The target was a peptidylprolyl isomerase from Alphaproteobacteria.

Target sequence: MTRLLASLAALLALAGCGGPEPAIAPVNEAEPVNAAGVAEPVPERARVRLETTAGAIVVELDGARAPVTTANFLRYAEEGRFDGTSFYRAAPTQGARERGFVQGGIRRSYRRMLPPIAHEPTDETGLRHEAGTISMARSAPGMAMGEFFITTARMESMDARGGEPGYAAFGRVVEGMDTVRAILAMPTDPQAGSGAMRGQLLAEPVTIVTARRVADD

Starting minibinder sequence: NEEDLTPEEKKLSKEIKKLFKKLYKLIKEGKVDSDEVINIIKEIKALAYKVSKEFMDELEDIFDALEENN

Co-folded model of the target and the binder:
């Protein structure tokens, strides 16, 4: 804590008034992960196997419909950025414990986060939040940075509609839905989390040991 | 220095400074584990990505310290 506060204070002093300040170099241009800036073609379909301590989950990503989000997720997997992260949240629907979503990926490993990506809403992609849909968690549209969730039921409120941008669905579970449902049912800590996540953090997070692209068939 | 910054770089620096002040306040209030801190760090990273690799690298050391204290 003290070292952290000293570092933040030093950085704020560097950005503050008076005295010598560090020069801000020209903005680094990152290649967009969409089709215009992608170094390699985005596959129309790709499968990623998540090896977890609760079992394996295989998701099939829809690069044809959600190319920006698909390319981004594949980059996280290819670069090993999900390795050792977790499913950390289980959010059952009120009054229907078997329905809801599980959330995982990069929560606090900030160095592993890639830049945010353009939001691909379901009313543009034609995807929907159904049982087994994988989608990007985010604080705001265009701010998805490596957190994702898997729904266990139709979640109409997560689809874009009436000017609401929803969440960027980009694929579906093709193997391991029993594992997803088991994670949803795991104990949470009623004293952990804040805001909408209060009482939804898993008492024991489920480790994502690896996330690797696998053969389509 | 600010005199060497483009108008866009000045806007980025000002916005990042505001976010760091907010982050510092939350950490002093004992809210380091909050979703607010996580979201502010993501906003800072999104803006810092547009500034420079050197600035981003310095920020990564600070963010590693936040991770280690959680």
């Amino acid at each position: 804590m003290t070292r952290l506060l000293a570092s933040l204070a030093a950085l704020l002093a560097l950005a503050g008034c008076g005295g010598p300040e560090p020069a801000i170099a020209p903005v680094n241009e990152a290649e967009p992960v969409n089709a215009a800036g992608v170094a390699e073609p985005v596959p129309e379909r790709a499968r990623v196997r998540l090896e977890t301590t609760a079992g394996a989950i295989v998701v099939e990503l829809d690069g044809a419909r959600a190319p920006v989000t698909t390319a981004n997720f594949l980059r996280y997997a290819e670069e090993g950025r999900f390795d050792g992260t977790s499913f950390y949240r289980a959010a059952p629907t009120q009054g229907a414990r078997e329905r809801g979503f599980v959330q995982g990926g990069i929560r606090r490993s900030y160095r592993r986060m890639l830049p945010p990506i353009a939001h691909e809403p379901t009313d543009e992609t034609g995807l929907r939040h159904e049982a087994g849909t994988i989608s990007m968690a985010r604080s705001a549209p265009g701010m998805a940075m490596g957190e994702f969730f898997i729904t266990t039921a139709r979640m109409e409120s997560m689809d874009a509609r009436g000017g609401e941008p929803g969440y960027a669905a980009f694929g579906r579970v093709v193997e391991g839905m029993d594992t997803v449902r088991a994670i949803l049912a795991m104990p949470t800590d009623p004293q952990a989390g804040s805001g909408a996540m209060r009482g939804q953090l898993l008492a024991e997070p489920v480790t994502i040991v690896t996330a690797r692209r696998v053969a389509d068939d | 220095n600010e005199e060497d910054l483009t108008p866009e770089e000045k806007k980025l620096s000002k916005e990042i400074k505001k976010l760091f002040k907010k982050l510092y306040k939350l950490i002093k209030e004992g809210k380091v584990d909050s979703d607010e801190v996580i979201n502010i760090i993501k906003e800072i990273k999104a803006l810092a990505y547009k500034v420079s690799k050197e600035f981003m690298d310095e920020l990564e050391d600070i963010f590693d310290a936040l991770e280690e204290n959680n």

All structures and binding outcomes described here were computed, and none was measured experimentally.

## Variant 1: Ile38 to Arg

Ile38, in helix 2 of the binder, lay against target Arg107 and Arg108. The Arg38 form was predicted to grip the target far less tightly, and the starting design remained the reference. No reliable pose emerged. A longer, positively charged side chain probably fitted poorly beside two arginines.

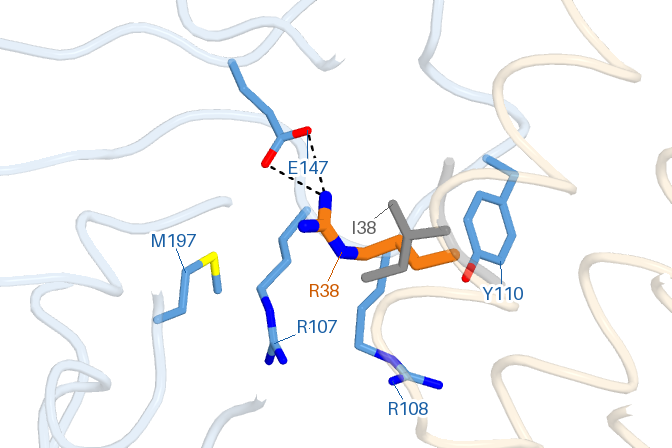
Ile38 to Arg, with the old side chain in gray, the new one in orange, and target Arg107, Arg108, Tyr110, Glu147 and Met197 in blue. Each close-up shows one of several predicted models, with close polar atoms joined by dashes; the text counts only contacts that most of the models share.

## Variant 2: Leu5 to Met

Leu5, in the binder's opening loop, had no persistent contact with the target. Predicted affinity with Met was essentially unaltered, and the edit was not retained. The pose shifted, but Met5 also found no lasting partner, which may explain the indifference.

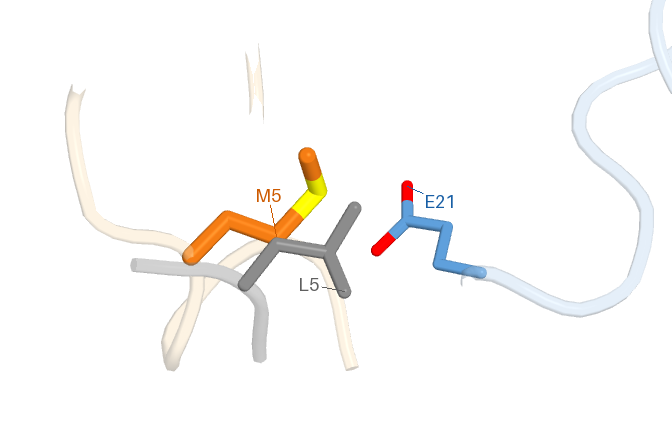
Leu5 to Met with target Glu21, the old binder superposed on the new pose.

## Variant 3: Lys42 to Ile

Lys42, in binder helix 2, touched target Met113 and Met145 and formed a salt bridge with Glu147. The Ile42 variant lost a great deal of computed affinity and was discarded. It could not be placed with confidence. Isoleucine offers hydrophobic surface but lacks lysine's reach and charge, so the missing salt bridge was a likely cause.

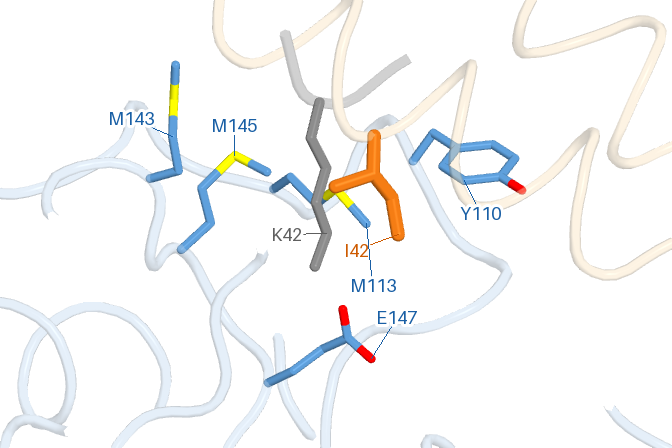
Lys42 to Ile with target Tyr110, Met113, Met143, Met145 and Glu147.

## Variant 4: Tyr24 to Glu and Asn70 to Gln

Tyr24, in binder helix 1, rested on target Leu5, Leu8 and Leu12, while the binder's C-terminal Asn70 touched target Arg108. The doubly edited form was predicted to grip more tightly and became the reference.

In a shifted pose, Glu24 kept only the Leu8 contact. Gln70 touched target Arg108 and Tyr110, making a backbone hydrogen bond to the former and a further hydrogen bond to the latter. Binder Asp35 also gained a hydrogen bond to the backbone of target Ser194. Glutamine's extra reach may have helped, but neither edit was tested alone.

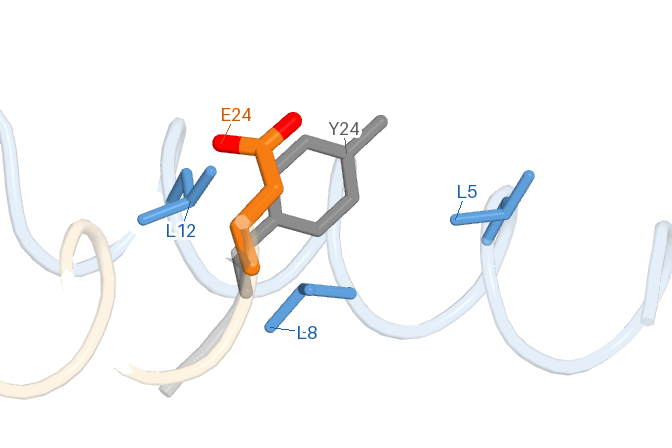
Tyr24 to Glu with target Leu5, Leu8 and Leu12.

## Variant 5: Glu68 to Leu

Glu68, in binder helix 3, had no regular partner on the target. Modelled affinity with Leu was severely compromised, and the reference stood. No dependable pose was found, and the contacts did not explain the loss.

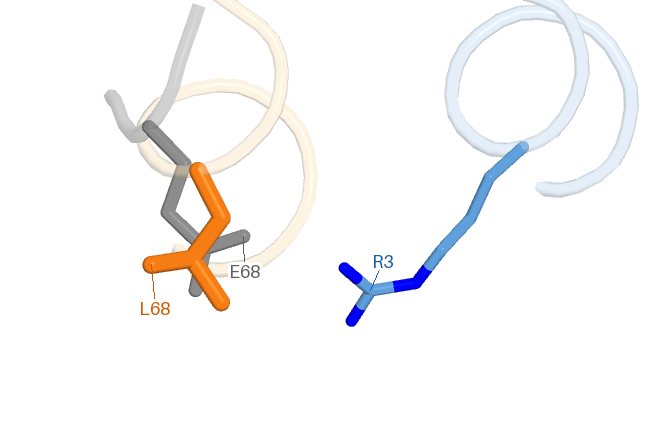
Glu68 to Leu with target Arg3, the variant superposed on the earlier design's pose.

## Variant 6: Ser13 to Ala

Ser13, in binder helix 1, only grazed target Ala15. The Ala13 variant kept roughly the same predicted affinity and was not adopted. The pose moved and Ala13 made no consistent contact, suggesting that the serine hydroxyl had contributed little.

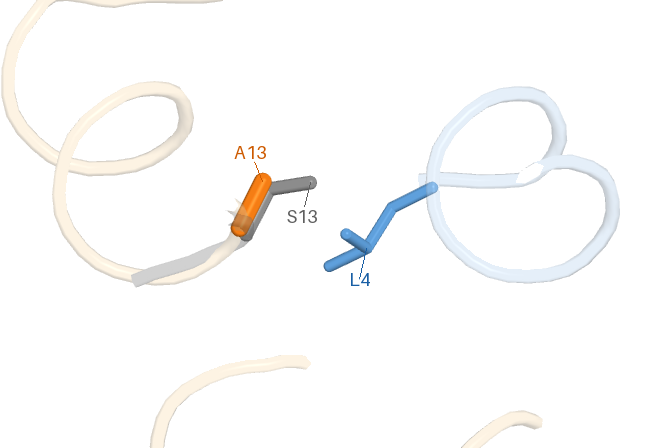
Ser13 to Ala with target Leu4, the old binder superposed on the new pose.

## Variant 7: Lys42 to Met

Binder Lys42 still paired with target Glu147 and lay along Met113 and Met145. The Met42 form was computed to hold the target far less tightly, leaving the reference unchanged. Its placement was uncertain. Methionine approximates lysine's long, flexible chain without the charge, so this result, like that for isoleucine, pointed to the salt bridge.

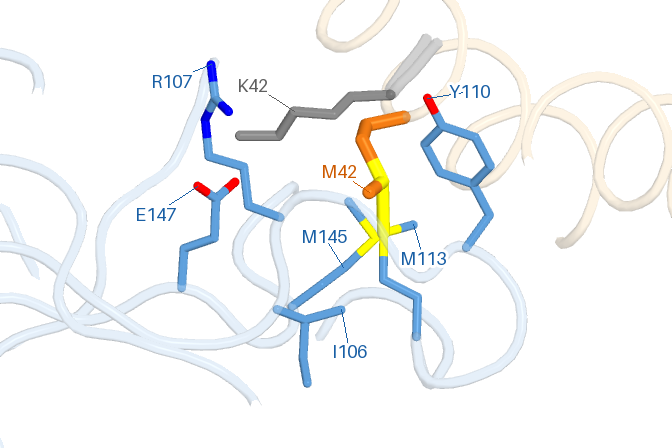
Lys42 to Met with target Ile106, Arg107, Tyr110, Met113, Met145 and Glu147.

## Variant 8: Glu60 to Phe

Glu60, in binder helix 3, leaned against target Arg111. Predicted affinity with Phe was compromised, and the edit was dropped. Phe60 still met Arg111, in an altered pose. Losing a negative charge near the arginine may have mattered, although no salt bridge had been seen between them.

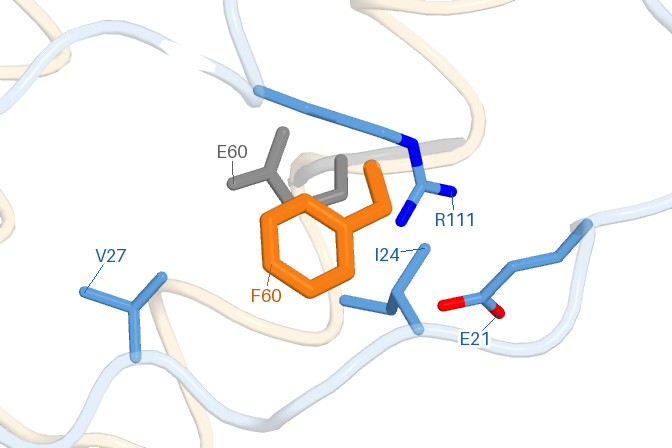
Glu60 to Phe with target Glu21, Ile24, Val27 and Arg111, the old binder superposed on the new pose.

## Variant 9: Ala46 to Val and Glu60 to Asp

Ala46, in binder helix 2, touched target Pro116 and Met143, and binder Glu60 touched target Arg111. The variant lost modelled affinity, and neither edit was kept.

Val46 added a contact with target Met145, and Asp60 stayed on Arg111. However, the pose shifted, binder Asp64 no longer packed against Arg111, and binder Gln70 lost its hydrogen bonds to target Arg108 and Tyr110. Either the bulkier valine or the shorter aspartate could have been responsible.

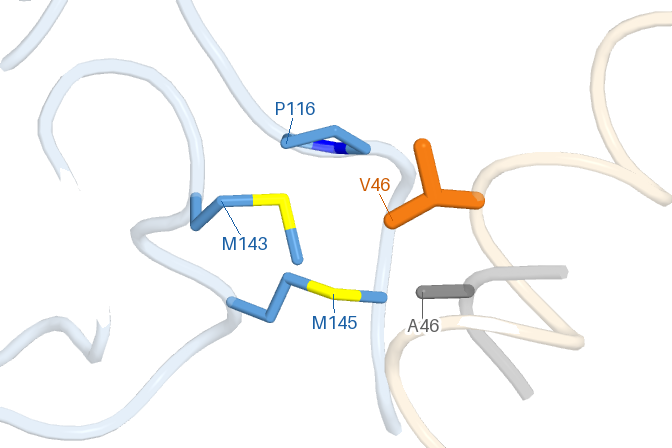
Ala46 to Val with target Pro116, Met143 and Met145.

## Variant 10: Leu59 to Val

Leu59, in binder helix 3, made a hydrophobic contact with target Leu11. The Val59 form was predicted to bind much less tightly and was set aside. No convincing pose was obtained. Valine is shorter and less favorable in helices, so it may have weakened the contact or the helix itself.

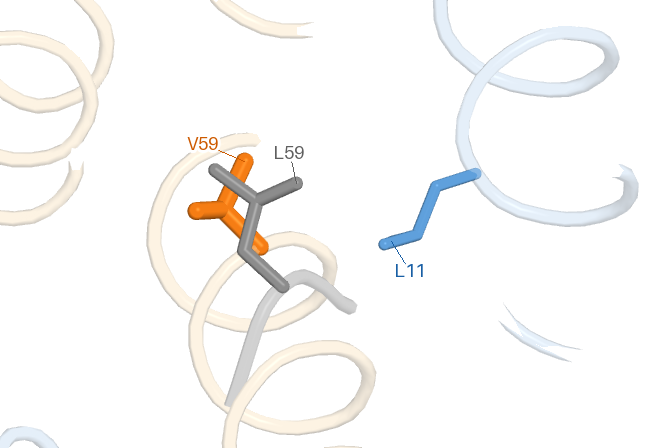
Leu59 to Val with target Leu11.

## Variant 11: Ile38 to Phe

Binder Ile38 sat against target Arg107 and Arg108. Computed affinity with Phe was sharply reduced, so isoleucine stayed. The complex could not be modelled reliably. Since a neutral ring also fared badly, charge alone seemed unlikely to govern this position, which probably needed isoleucine's compact shape.

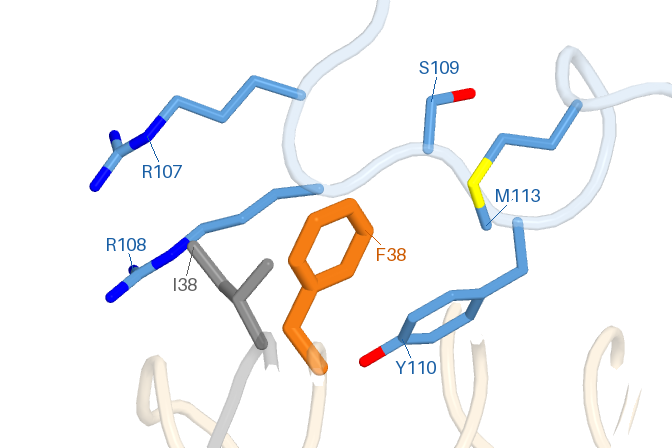
Ile38 to Phe with target Arg107, Arg108, Ser109, Tyr110 and Met113.

## Variant 12: Ile41 to Ala

Ile41, in binder helix 2, abutted target Tyr110. The Ala41 variant gained predicted affinity and became the reference.

Ala41 still touched Tyr110, and a shift in pose brought binder Glu24, Asp35 and Ala46 against target Leu11, Gly193 and Met145, respectively. Binder Asp33 and Asp35 lost their respective hydrogen bonds to target Arg108 and Ser194, and binder Lys42 left Met145. The smaller side chain perhaps let the helix settle more comfortably around the tyrosine.

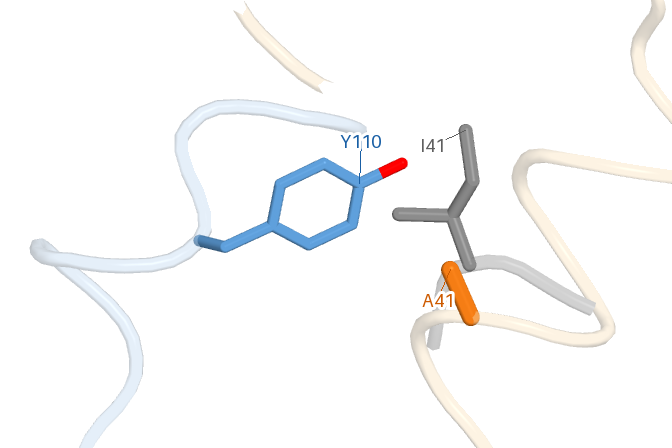
Ile41 to Ala with target Tyr110.

## Variant 13: Asp64 to Gln

Asp64, in binder helix 3, formed a salt bridge with target Arg111. The Gln64 form was predicted to grip more tightly and was carried forward as the reference.

Gln64 lay against Arg111 without the charge pair. Binder Phe63 and Leu66 reached target Arg111 and Tyr110, respectively, and binder Asp35 regained its hydrogen bond to target Ser194, while binder Tyr49 parted from target Pro116. The added contacts plausibly outweighed the lost salt bridge.

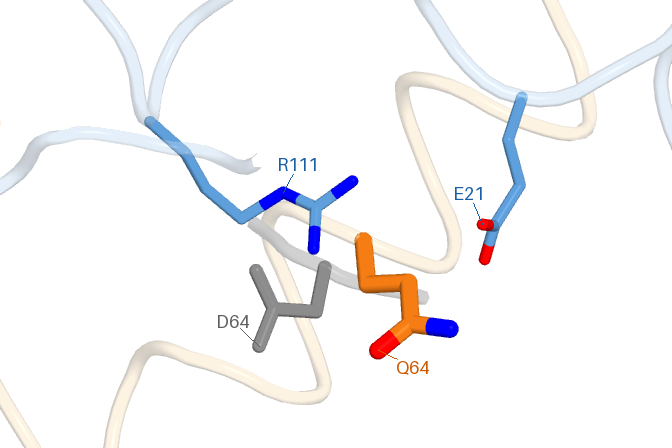
Asp64 to Gln with target Glu21 and Arg111.

## Variant 14: Gln70 to Asp

The binder's terminal Gln70 touched and hydrogen-bonded to both Arg108 and Tyr110 of the target. Expected affinity with Asp was compromised, and glutamine was retained. Asp70 formed a salt bridge with Arg108 but gave up the backbone hydrogen bond and all contact with Tyr110, apparently an unfavorable exchange.

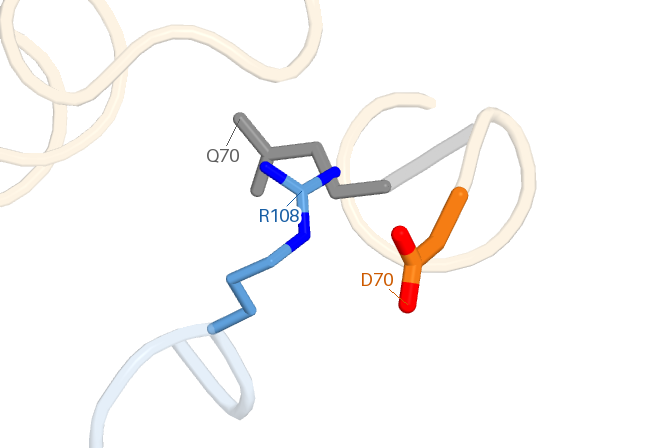
Gln70 to Asp with target Arg108, the old binder superposed on the new pose.

## Variant 15: Phe20 to Leu

Phe20, in binder helix 1, lay among target Leu4, Leu5 and Leu8 in the reference. The Leu20 variant gained computed affinity and became the new reference.

Leu20 kept those partners and added target Met1. Binder Lys21 reached target Leu4, while binder Leu59 lost target Leu5. An aliphatic side chain may have fitted this leucine-rich helix better than a rigid ring.

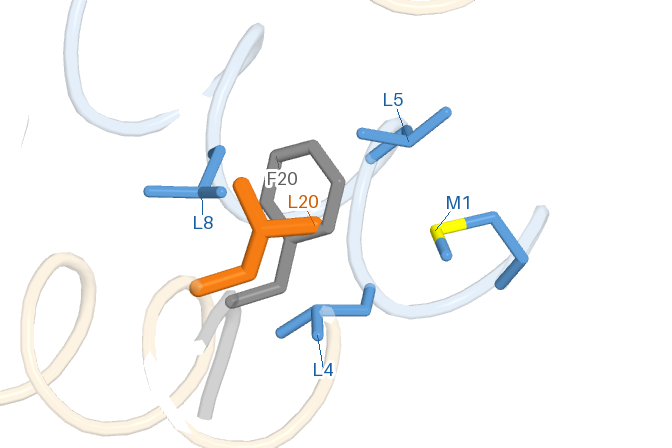
Phe20 to Leu with target Met1, Leu4, Leu5 and Leu8.

## Variant 16: Ala65 to Gln

Ala65, in binder helix 3, touched target Leu12. The Gln65 form was predicted to hold the target less tightly and was not kept.

Gln65 instead met target Arg3 and Leu4 in a rearranged pose. Binder Leu20 traded target Met1, Leu4 and Leu5 for Leu12, and binder Ile27 picked up Leu4 and Leu5. The larger, polar side chain probably displaced the target's N-terminal helix.

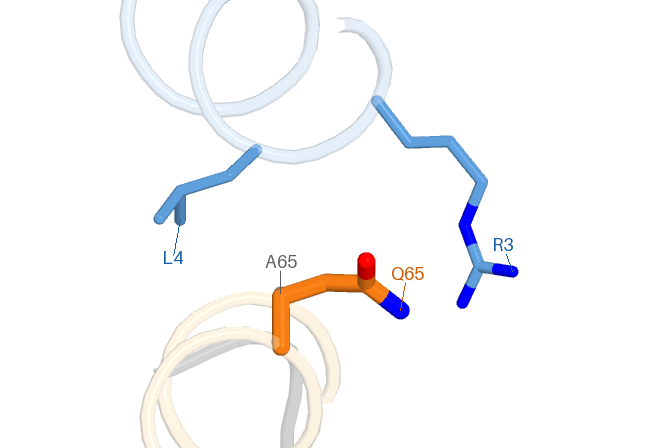
Ala65 to Gln with target Arg3 and Leu4, the old binder superposed on the new pose.

## Final design and predicted preferences

The best design was variant 15, combining Phe20 to Leu, Tyr24 to Glu, Ile41 to Ala, Asp64 to Gln and Asn70 to Gln. Its interface was modelled with confidence, and its predicted binding was far better than that of the start.

Final sequence: NEEDLTPEEKKLSKEIKKLLKKLEKLIKEGKVDSDEVINIAKEIKALAYKVSKEFMDELEDIFQALEENQ

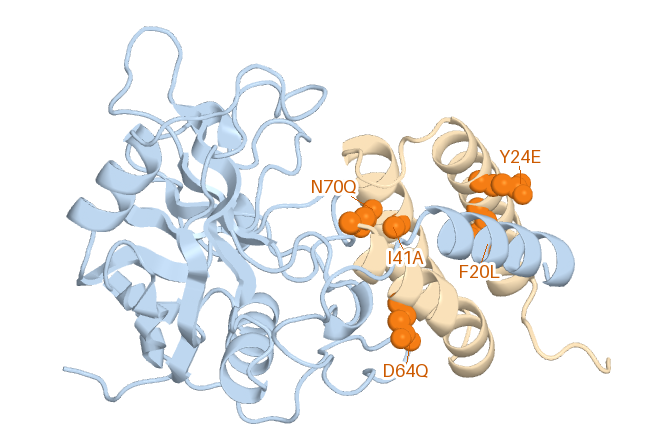
The final complex, with the target in pale blue, the binder in pale orange and side chains differing from the start as orange spheres.

In binder helix 2, the predictions favored compact Ile38 against target Arg107 and Arg108, small Ala41 against Tyr110, and positively charged Lys42 opposite Glu147. Toward the binder's C terminus, they preferred glutamine to aspartate at positions 64 and 70, beside target Arg111 and Tyr110, even though aspartate formed salt bridges. Against the target's hydrophobic N-terminal helix, they favored binder Leu20 and Ala65. Binder Glu24 was supported only in combination with Gln70.

The predictions argued against larger side chains at binder position 38, uncharged replacements at 42, Val at 59, Phe at 60, Gln at 65, Leu at 68, and Val46 combined with Asp60.